# Substitutions in a minibinder against a bacterial iron-molybdenum cofactor biosynthesis domain

The target is a bacterial dinitrogenase iron-molybdenum cofactor biosynthesis domain-containing protein, and the binder is a helical 91-residue minibinder.

Target sequence: MNNKTKSPKITSFSWGHLETSDGNSYKDAKLYPGGSEEWDWNETGTSHVPGIQPADVQALLDHDCEVIILSKGVNERLRTKEETRLLLEEKQLEYKILQTEKAISEYNDLAETKKVGALIHSTC

Starting binder sequence: MSPEERLREFKRQARDLLRDARDQAYAGPEPRRRFEQEASRLANRISQAFAEIQGEITEEQDAAVLRVLDLIDKQAAPEELFAAIEALLAQ

The two are predicted to dock like this:
Amino acid sequence: MNNKTKSPKITSFSWGHLETSDGNSYKDAKLYPGGSEEWDWNETGTSHVPGIQPADVQALLDHDCEVIILSKGVNERLRTKEETRLLLEEKQLEYKILQTEKAISEYNDLAETKKVGALIHSTC
Amino acid sequence: MSPEERLREFKRQARDLLRDARDQAYAGPEPRRRFEQEASRLANRISQAFAEIQGEITEEQDAAVLRVLDLIDKQAAPEELFAAIEALLAQ
């Protein structure tokens, strides 16, 4: 197995903080086959409502994901815009939208065998 | 606890954060970090409690809550957060 193309695991999570198996830590993270990076809502202009935008998933589209996990926040305040869902569907990508702790569990399970990406919001 | 009691309690917590803000938000790295930690804890309590009473508050109240949550998550300038908290308290 080539570790350069494997999605890193999420190894620690608490309110406002997560750590990844590639040695990084974040408040909010994008994860994908081959790496992870900070998910900065100021870059895309994202807010809890209307939620995750097409620009937010671009890094996942760029990194060969076959399944994408979008978090709803710990207390489920984060939405996903319809246009984001339609974009993923147009690309024929499987996706799931889950409460953050469930999203982390599902992401880690899928990372064992699949090219999985995720947007993980560690607060609200 | 009723929706009115939950809202009243969270307004009290937000008021407490606002009371401490000038002394902590601008007083150096350590007081600023403590302020940010307390703001983050408030966001958790607000977001959880408002999920429990969604549909029992007005659209204006919900929008005011969401604005506070967004500003905390984005680490907005303290002045912008203070104004949003004052708007929430007015609801």

The site consists largely of loops. Binder helix 2 lies against target Trp15, Asn75, Arg77 and Cys124, while helix 3 meets the target loop around His48 and reaches target Lys27, His121 and Thr123. All complexes described here are computed models, and the binding outcomes drawn from them are predictions.

## N44Y and D62Y

Combining N44Y and D62Y gives a large predicted loss against the starting design. In helix 2, binder Tyr44 still rests on target Trp15 but lacks the asparagine's hydrogen bonds to target Asn75. Binder Tyr62, in helix 3, only grazes target Arg77 and probably offers little compensation.

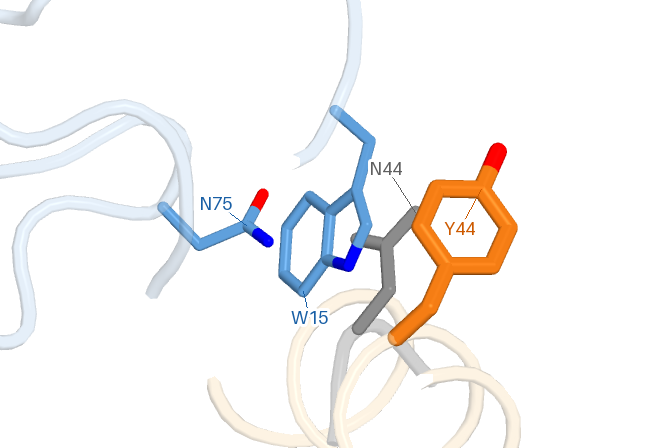
N44Y beside target Trp15 and Asn75, with the old side chain gray, the new one orange and target residues blue. Throughout, dashed lines are the polar contacts of just the one model drawn; the description keeps to bonds found in a majority of the models.

## N44V and Q54W

The N44V, Q54W mutant is predicted to bind more weakly. The binder shifts, and its Val44 touches target Asn75 and Arg77 with a side chain that cannot hydrogen-bond, a plausible cost beside such polar partners. Binder Trp54 finds no lasting contact.

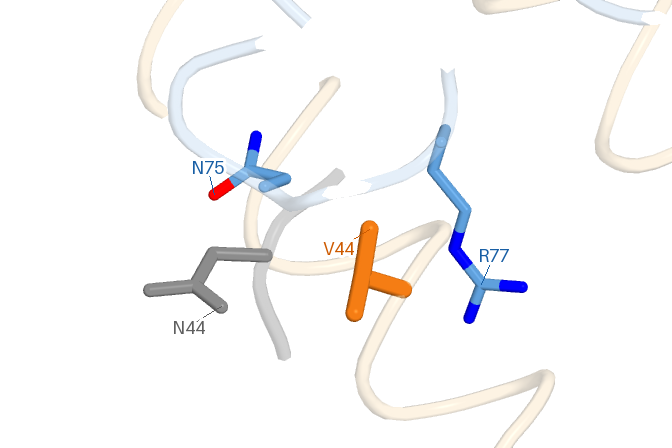
N44V near target Asn75 and Arg77, with the old binder superposed on the new pose.

## S40Y and L69N

A large predicted loss follows S40Y and L69N, with no reliable placement of the binder. Its Ser40 originally hydrogen-bonds to target Trp15, and its Leu69 lies against target Cys124. Crowding by tyrosine or removal of nonpolar packing could be responsible.

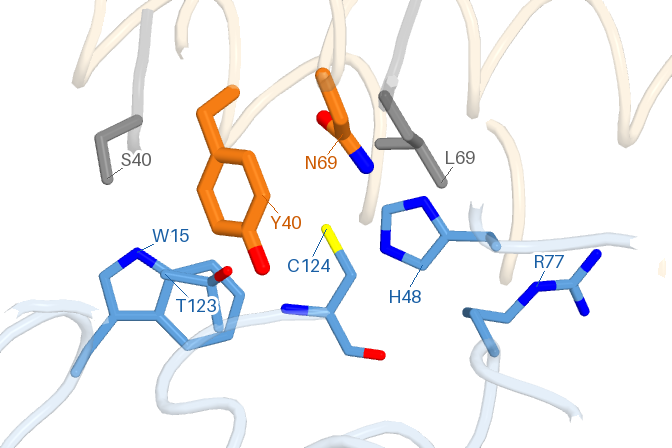
S40Y and L69N superposed on the earlier pose, near target Trp15 and Cys124.

## S47I and D73E

With S47I and D73E, predicted binding weakens. The binder moves, and its Ile47 lacks serine's hydrogen bond to target Asn75. Binder Glu73 keeps the salt bridge to target Lys27 but loses the hydrogen bonds to target His48 and His121. The longer acid also approaches target Asp28, which may repel it.

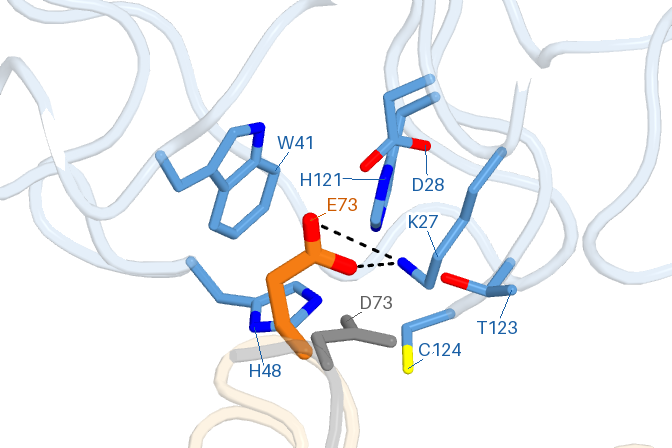
D73E among target Lys27, Asp28, His48 and His121.

## A43F and S47Y

A43F with S47Y is predicted to bind much more weakly. Binder Phe43 has no stable partner, and binder Tyr47 retains only target Arg77 among the serine's contacts. The binder's displacement suggests that helix 2 cannot accommodate both rings in its original position.

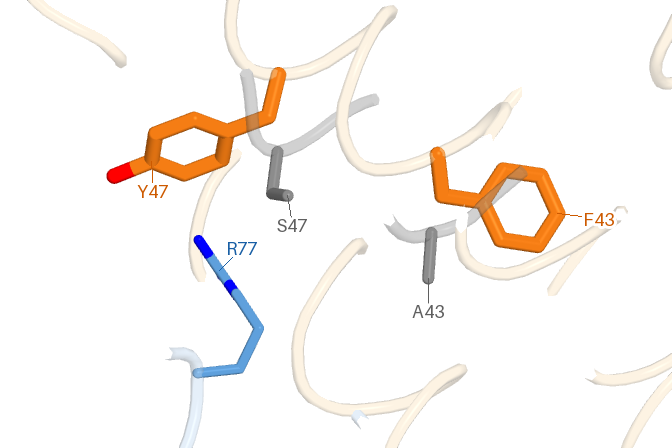
S47Y and A43F with target Arg77, the old binder superposed on the new pose.

## F50Y, D73Q and I85L

Together, F50Y, D73Q and I85L give a predicted gain, making this mutant the best design so far. Binder Tyr50 settles against target Arg77, which phenylalanine only brushed. Binder Gln73 trades the aspartate's salt bridge and hydrogen bonds for hydrogen bonds to target Lys27 and Asp28, as an amide can both accept and donate. Binder Leu85, in helix 4, lies off the interface. The individual contributions cannot be separated.

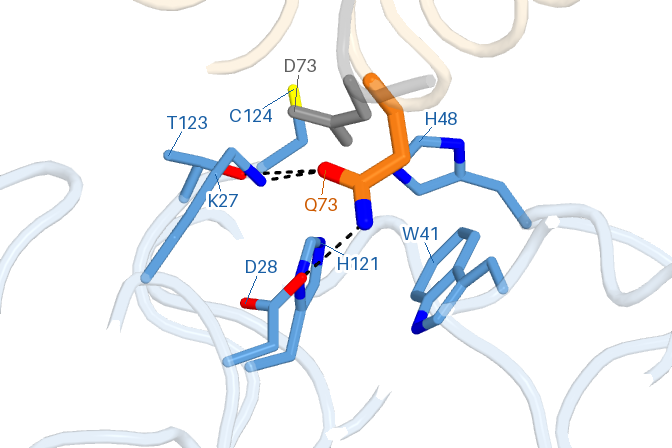
D73Q among target Lys27, Asp28, Trp41 and His48.

## Q24L, S47G and Q73D

On this new background, Q24L, S47G and Q73D bring a large predicted loss. Binder Asp73 regains its salt bridge to target Lys27, and binder Leu24 makes no persistent contact. Binder Gly47 gives up packing against target Asn75 and Cys124 and may also destabilize the helix.

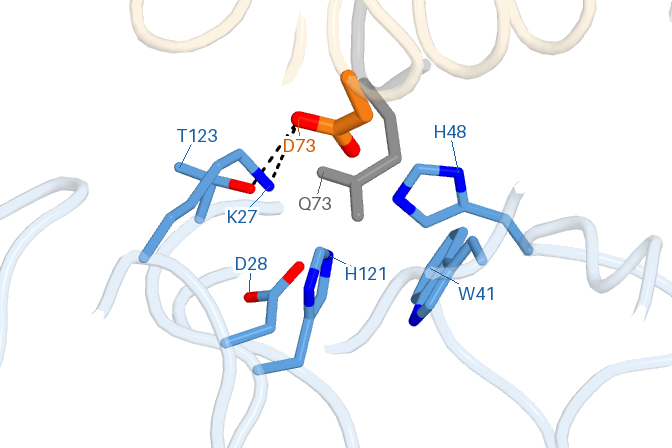
Q73D beside target Lys27, His48 and Thr123.

## N44E and D70T

Predicted binding falls sharply with N44E and D70T, and the modelled arrangement is uncertain. The replaced binder Asn44 hydrogen-bonds to target Asn75, and binder Asp70 to both the backbone and side chain of target His48. Neutral, branched threonine probably cannot reproduce that double interaction.

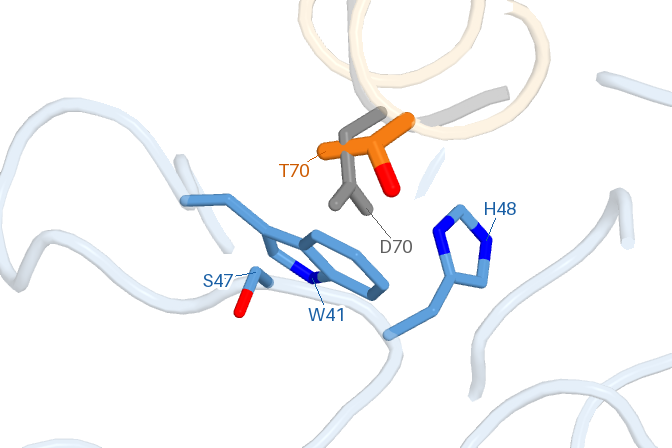
D70T superposed on the earlier pose, near target Trp41, Ser47 and His48.

## Q54W and D70L

The Q54W, D70L mutant shows a large predicted loss. Binder position 54 remains peripheral. Binder Leu70 touches target Trp41 and Ser47 but forfeits the hydrogen bonds to target His48, suggesting that nonpolar packing is a poor substitute here.

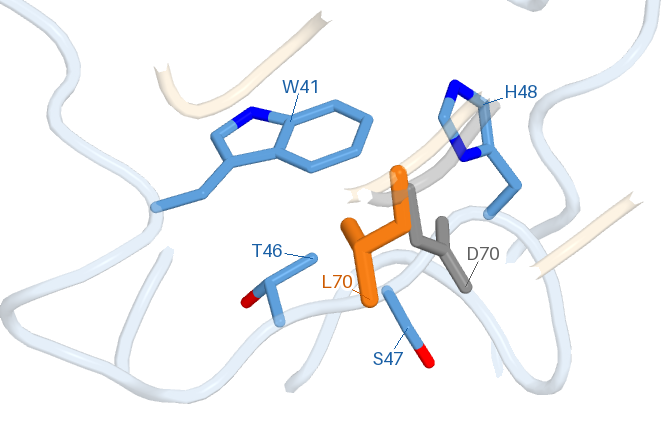
D70L beside target Trp41, Thr46, Ser47 and His48.

## A43V, Q54M and Q73I

A43V, Q54M and Q73I are predicted to weaken binding greatly. Binder positions 43 and 54 lose their faint contacts. Binder Ile73 fits against target Trp41, His48, His121 and Cys124, but may leave target Lys27 and Asp28 without a polar partner.

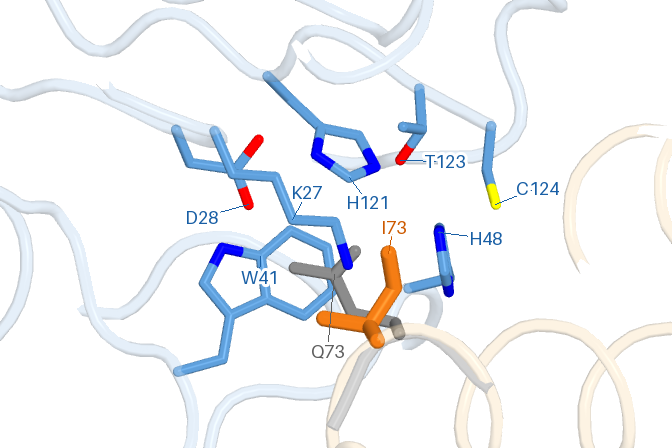
Q73I among target Trp41, His48, His121 and Cys124.

## Y50E and Q73D

The Y50E, Q73D mutant is predicted to bind more tightly, and both substitutions are carried forward. Binder Glu50 lets go of target Arg77, while binder Asp73 forms a salt bridge to target Lys27 and hydrogen bonds to target His48, His121 and Thr123. Binder Glu36 and Gln37 now meet target Trp15, and binder Arg33 meets target Gly16. The aspartate network plausibly helps, although Q73D earlier accompanied a loss alongside Q24L and S47G.

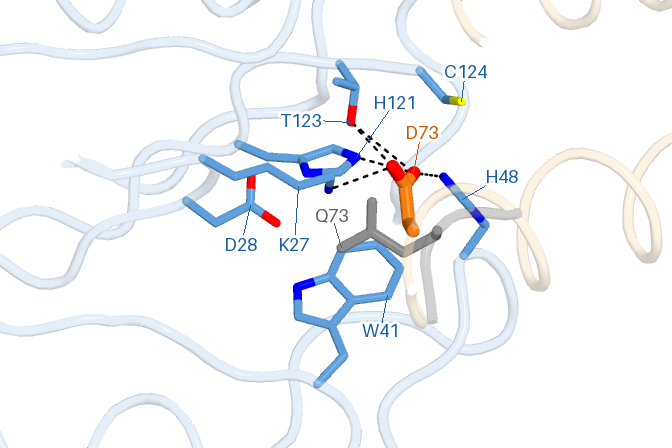
Q73D among target Lys27, His48, His121 and Thr123.

## E36Q, S40L and V65A

E36Q, S40L and V65A produce a large predicted loss and no dependable model of the complex. Beforehand, binder Glu36 and Ser40 lie against target Trp15, and binder Val65 skims target Arg77. Leucine may be too bulky at position 40, but the cause is unresolved.

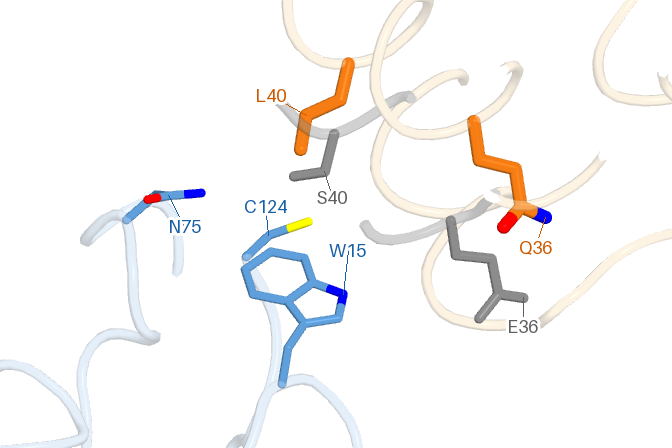
S40L and E36Q with target Trp15, Asn75 and Cys124.

## A21N and Q75K

A21N and Q75K yield a predicted gain and join the best design so far. In a binder loop, Lys75 replaces a marginal contact to target Lys27 with a salt bridge to target Glu38. This charge pairing is the likelier explanation, since binder position 21, in helix 1, has no lasting target contact before or after.

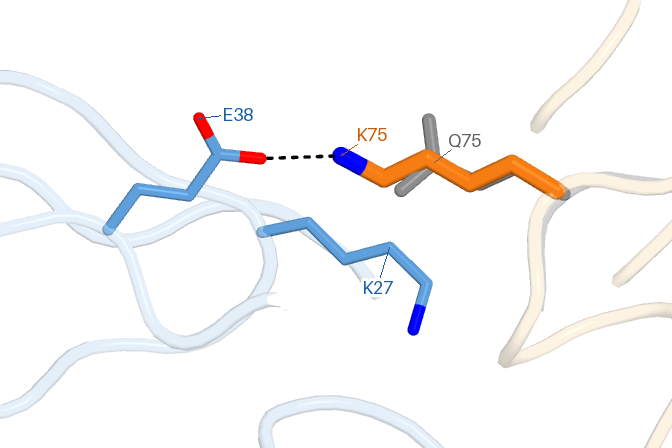
Q75K beside target Lys27 and Glu38.

## S40Y, L66W and K75E

The S40Y, L66W, K75E mutant is predicted to bind far more weakly. Both rings add contacts, binder Tyr40 with target Trp15, Asn75 and Cys124, and binder Trp66 with target His48 and Arg77. However, binder Glu75 turns the salt bridge with target Glu38 into a meeting of like charges, which may outweigh the added packing.

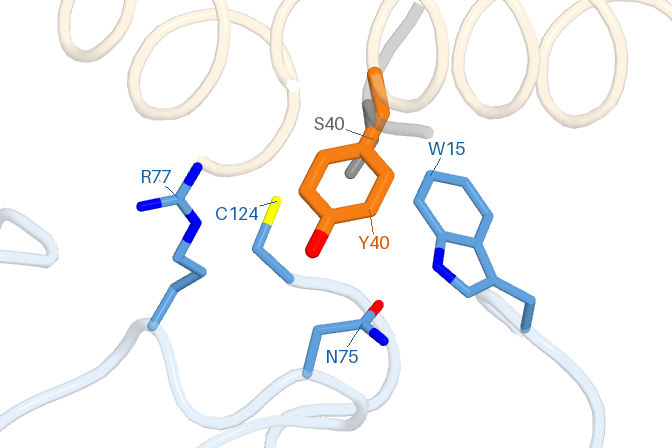
S40Y among target Trp15, Asn75, Arg77 and Cys124.

## N44S, L66Y and D70T

A large predicted loss accompanies N44S, L66Y and D70T, leaving the binder's position uncertain. The original residues engage target Asn75 and Arg77 (binder Asn44), target Val49 (binder Leu66) and target His48 (binder Asp70), so both helices probably lose support.

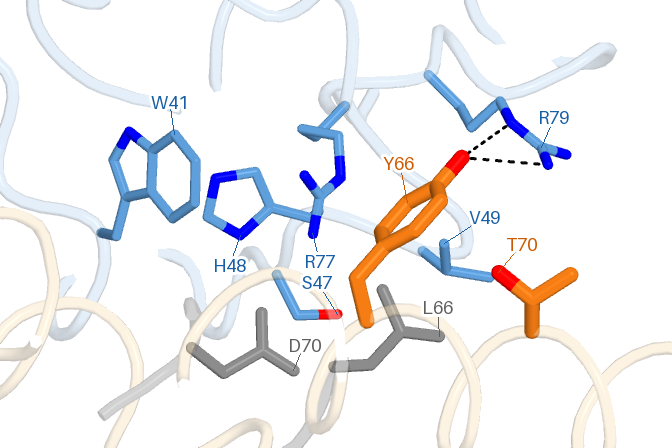
L66Y and D70T with target Ser47, His48 and Val49.

## E50F and K75Q

E50F and K75Q, both reversions to starting residues, greatly weaken predicted binding. Binder Phe50 scarcely reaches target Arg77, and binder Gln75 loses the salt bridge to target Glu38, consistent with a useful role for lysine. Binder positions 33, 36 and 37 also disengage from target Trp15 and Gly16, although positions 40 and 44 regain hydrogen bonds.

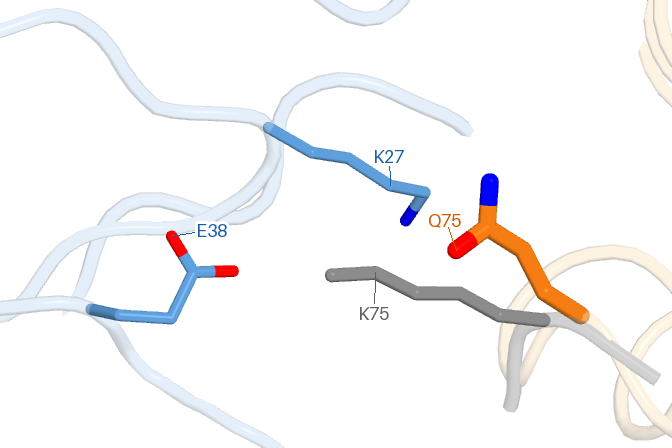
K75Q beside target Lys27 and Glu38.

## R33I, V65N and D70E

For R33I, V65N and D70E, the predicted loss is large. Binder Ile33 contacts target Trp15 instead of Gly16, and binder Asn65 hydrogen-bonds to target Arg77. Binder Glu70, however, loses hold of target Ser47 and His48, suggesting that charge is insufficient without aspartate's shorter reach.

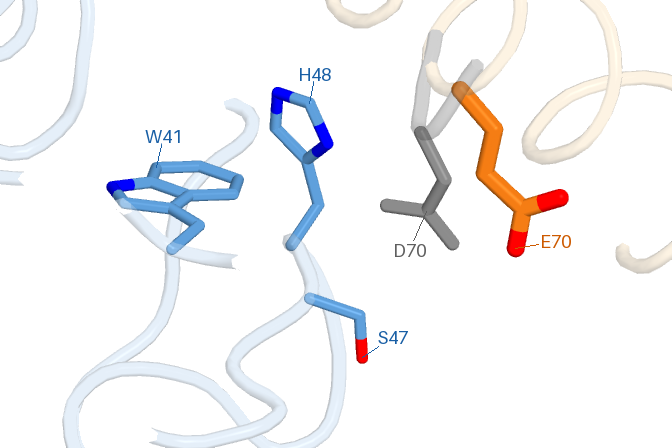
D70E with target Trp41, Ser47 and His48.

## E36F and V65Q

The E36F, V65Q mutant is predicted to bind more weakly. Binder Phe36 lies on target Trp15, as glutamate did. Target Arg77 gains a hydrogen bond with binder Gln65 and a salt bridge with binder Asp62, but loses its hydrogen bonds to binder Asn44 and Ser47, possibly an unfavorable exchange.

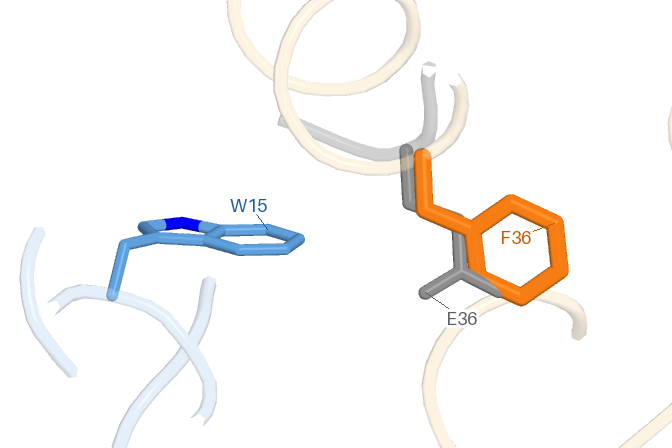
E36F beside target Trp15.

## Q37W, L69S and D73Q

Q37W, L69S and D73Q give a large predicted loss, with no trustworthy binding geometry. Glutamine at binder position 73 was tolerated earlier, so its lost charge may be only part of the cause. Binder Ser69 probably sacrifices leucine's packing against target Arg77 and Cys124, and binder Trp37 may crowd target Trp15.

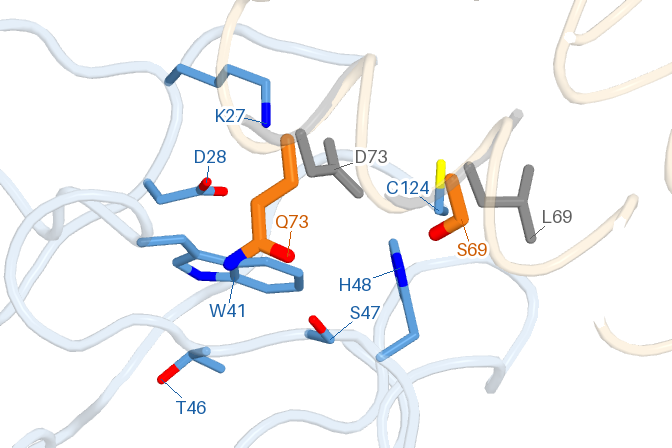
D73Q and L69S superposed on the earlier pose, near target Lys27, His48 and Cys124.

## The final design: A21N, F50E, Q75K and I85L

The best design overall is the mutant obtained on adding A21N and Q75K, which also inherits F50E and I85L relative to the start. Its interface is modelled confidently, and it is predicted to bind far more tightly than the starting design.

Final binder sequence: MSPEERLREFKRQARDLLRDNRDQAYAGPEPRRRFEQEASRLANRISQAEAEIQGEITEEQDAAVLRVLDLIDKKAAPEELFAALEALLAQ

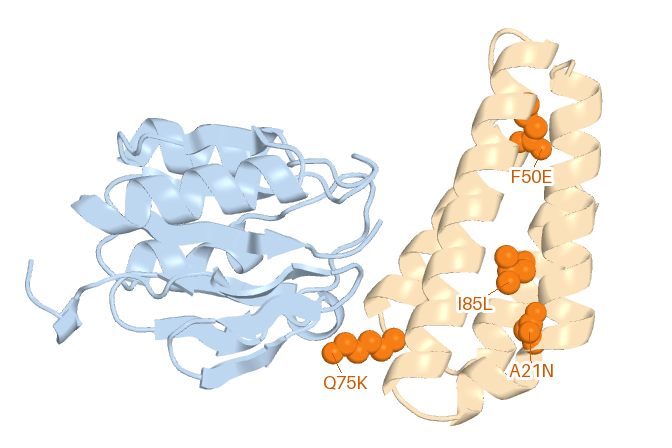
The final complex, with the target pale blue, the binder pale orange and side chains that differ from the start as orange spheres.

Because every mutant combines substitutions, preferences at single positions are inferences. The predictions favor two short acids on binder helix 3: Asp70 for target His48, and Asp73 for target Lys27, His48, His121 and Thr123, although glutamine can serve at 73. Nearby, they favor nonpolar binder Leu66 against target Val49, binder Leu69 against target Arg77 and Cys124, and a positive binder Lys75 opposite target Glu38. On helix 2, they favor small polar side chains at binder positions 40, 44 and 47, near target Asn75 and Arg77, with binder Arg33, Glu36 and Gln37 covering target Trp15 and Gly16.

The predictions disfavor replacing binder Asp70, adding bulk at binder positions 40, 47 or 66, making 69 polar, or removing the positive charge at 75. Extra hydrophobic contact does not appear to repay the loss of a well-placed polar interaction at this site.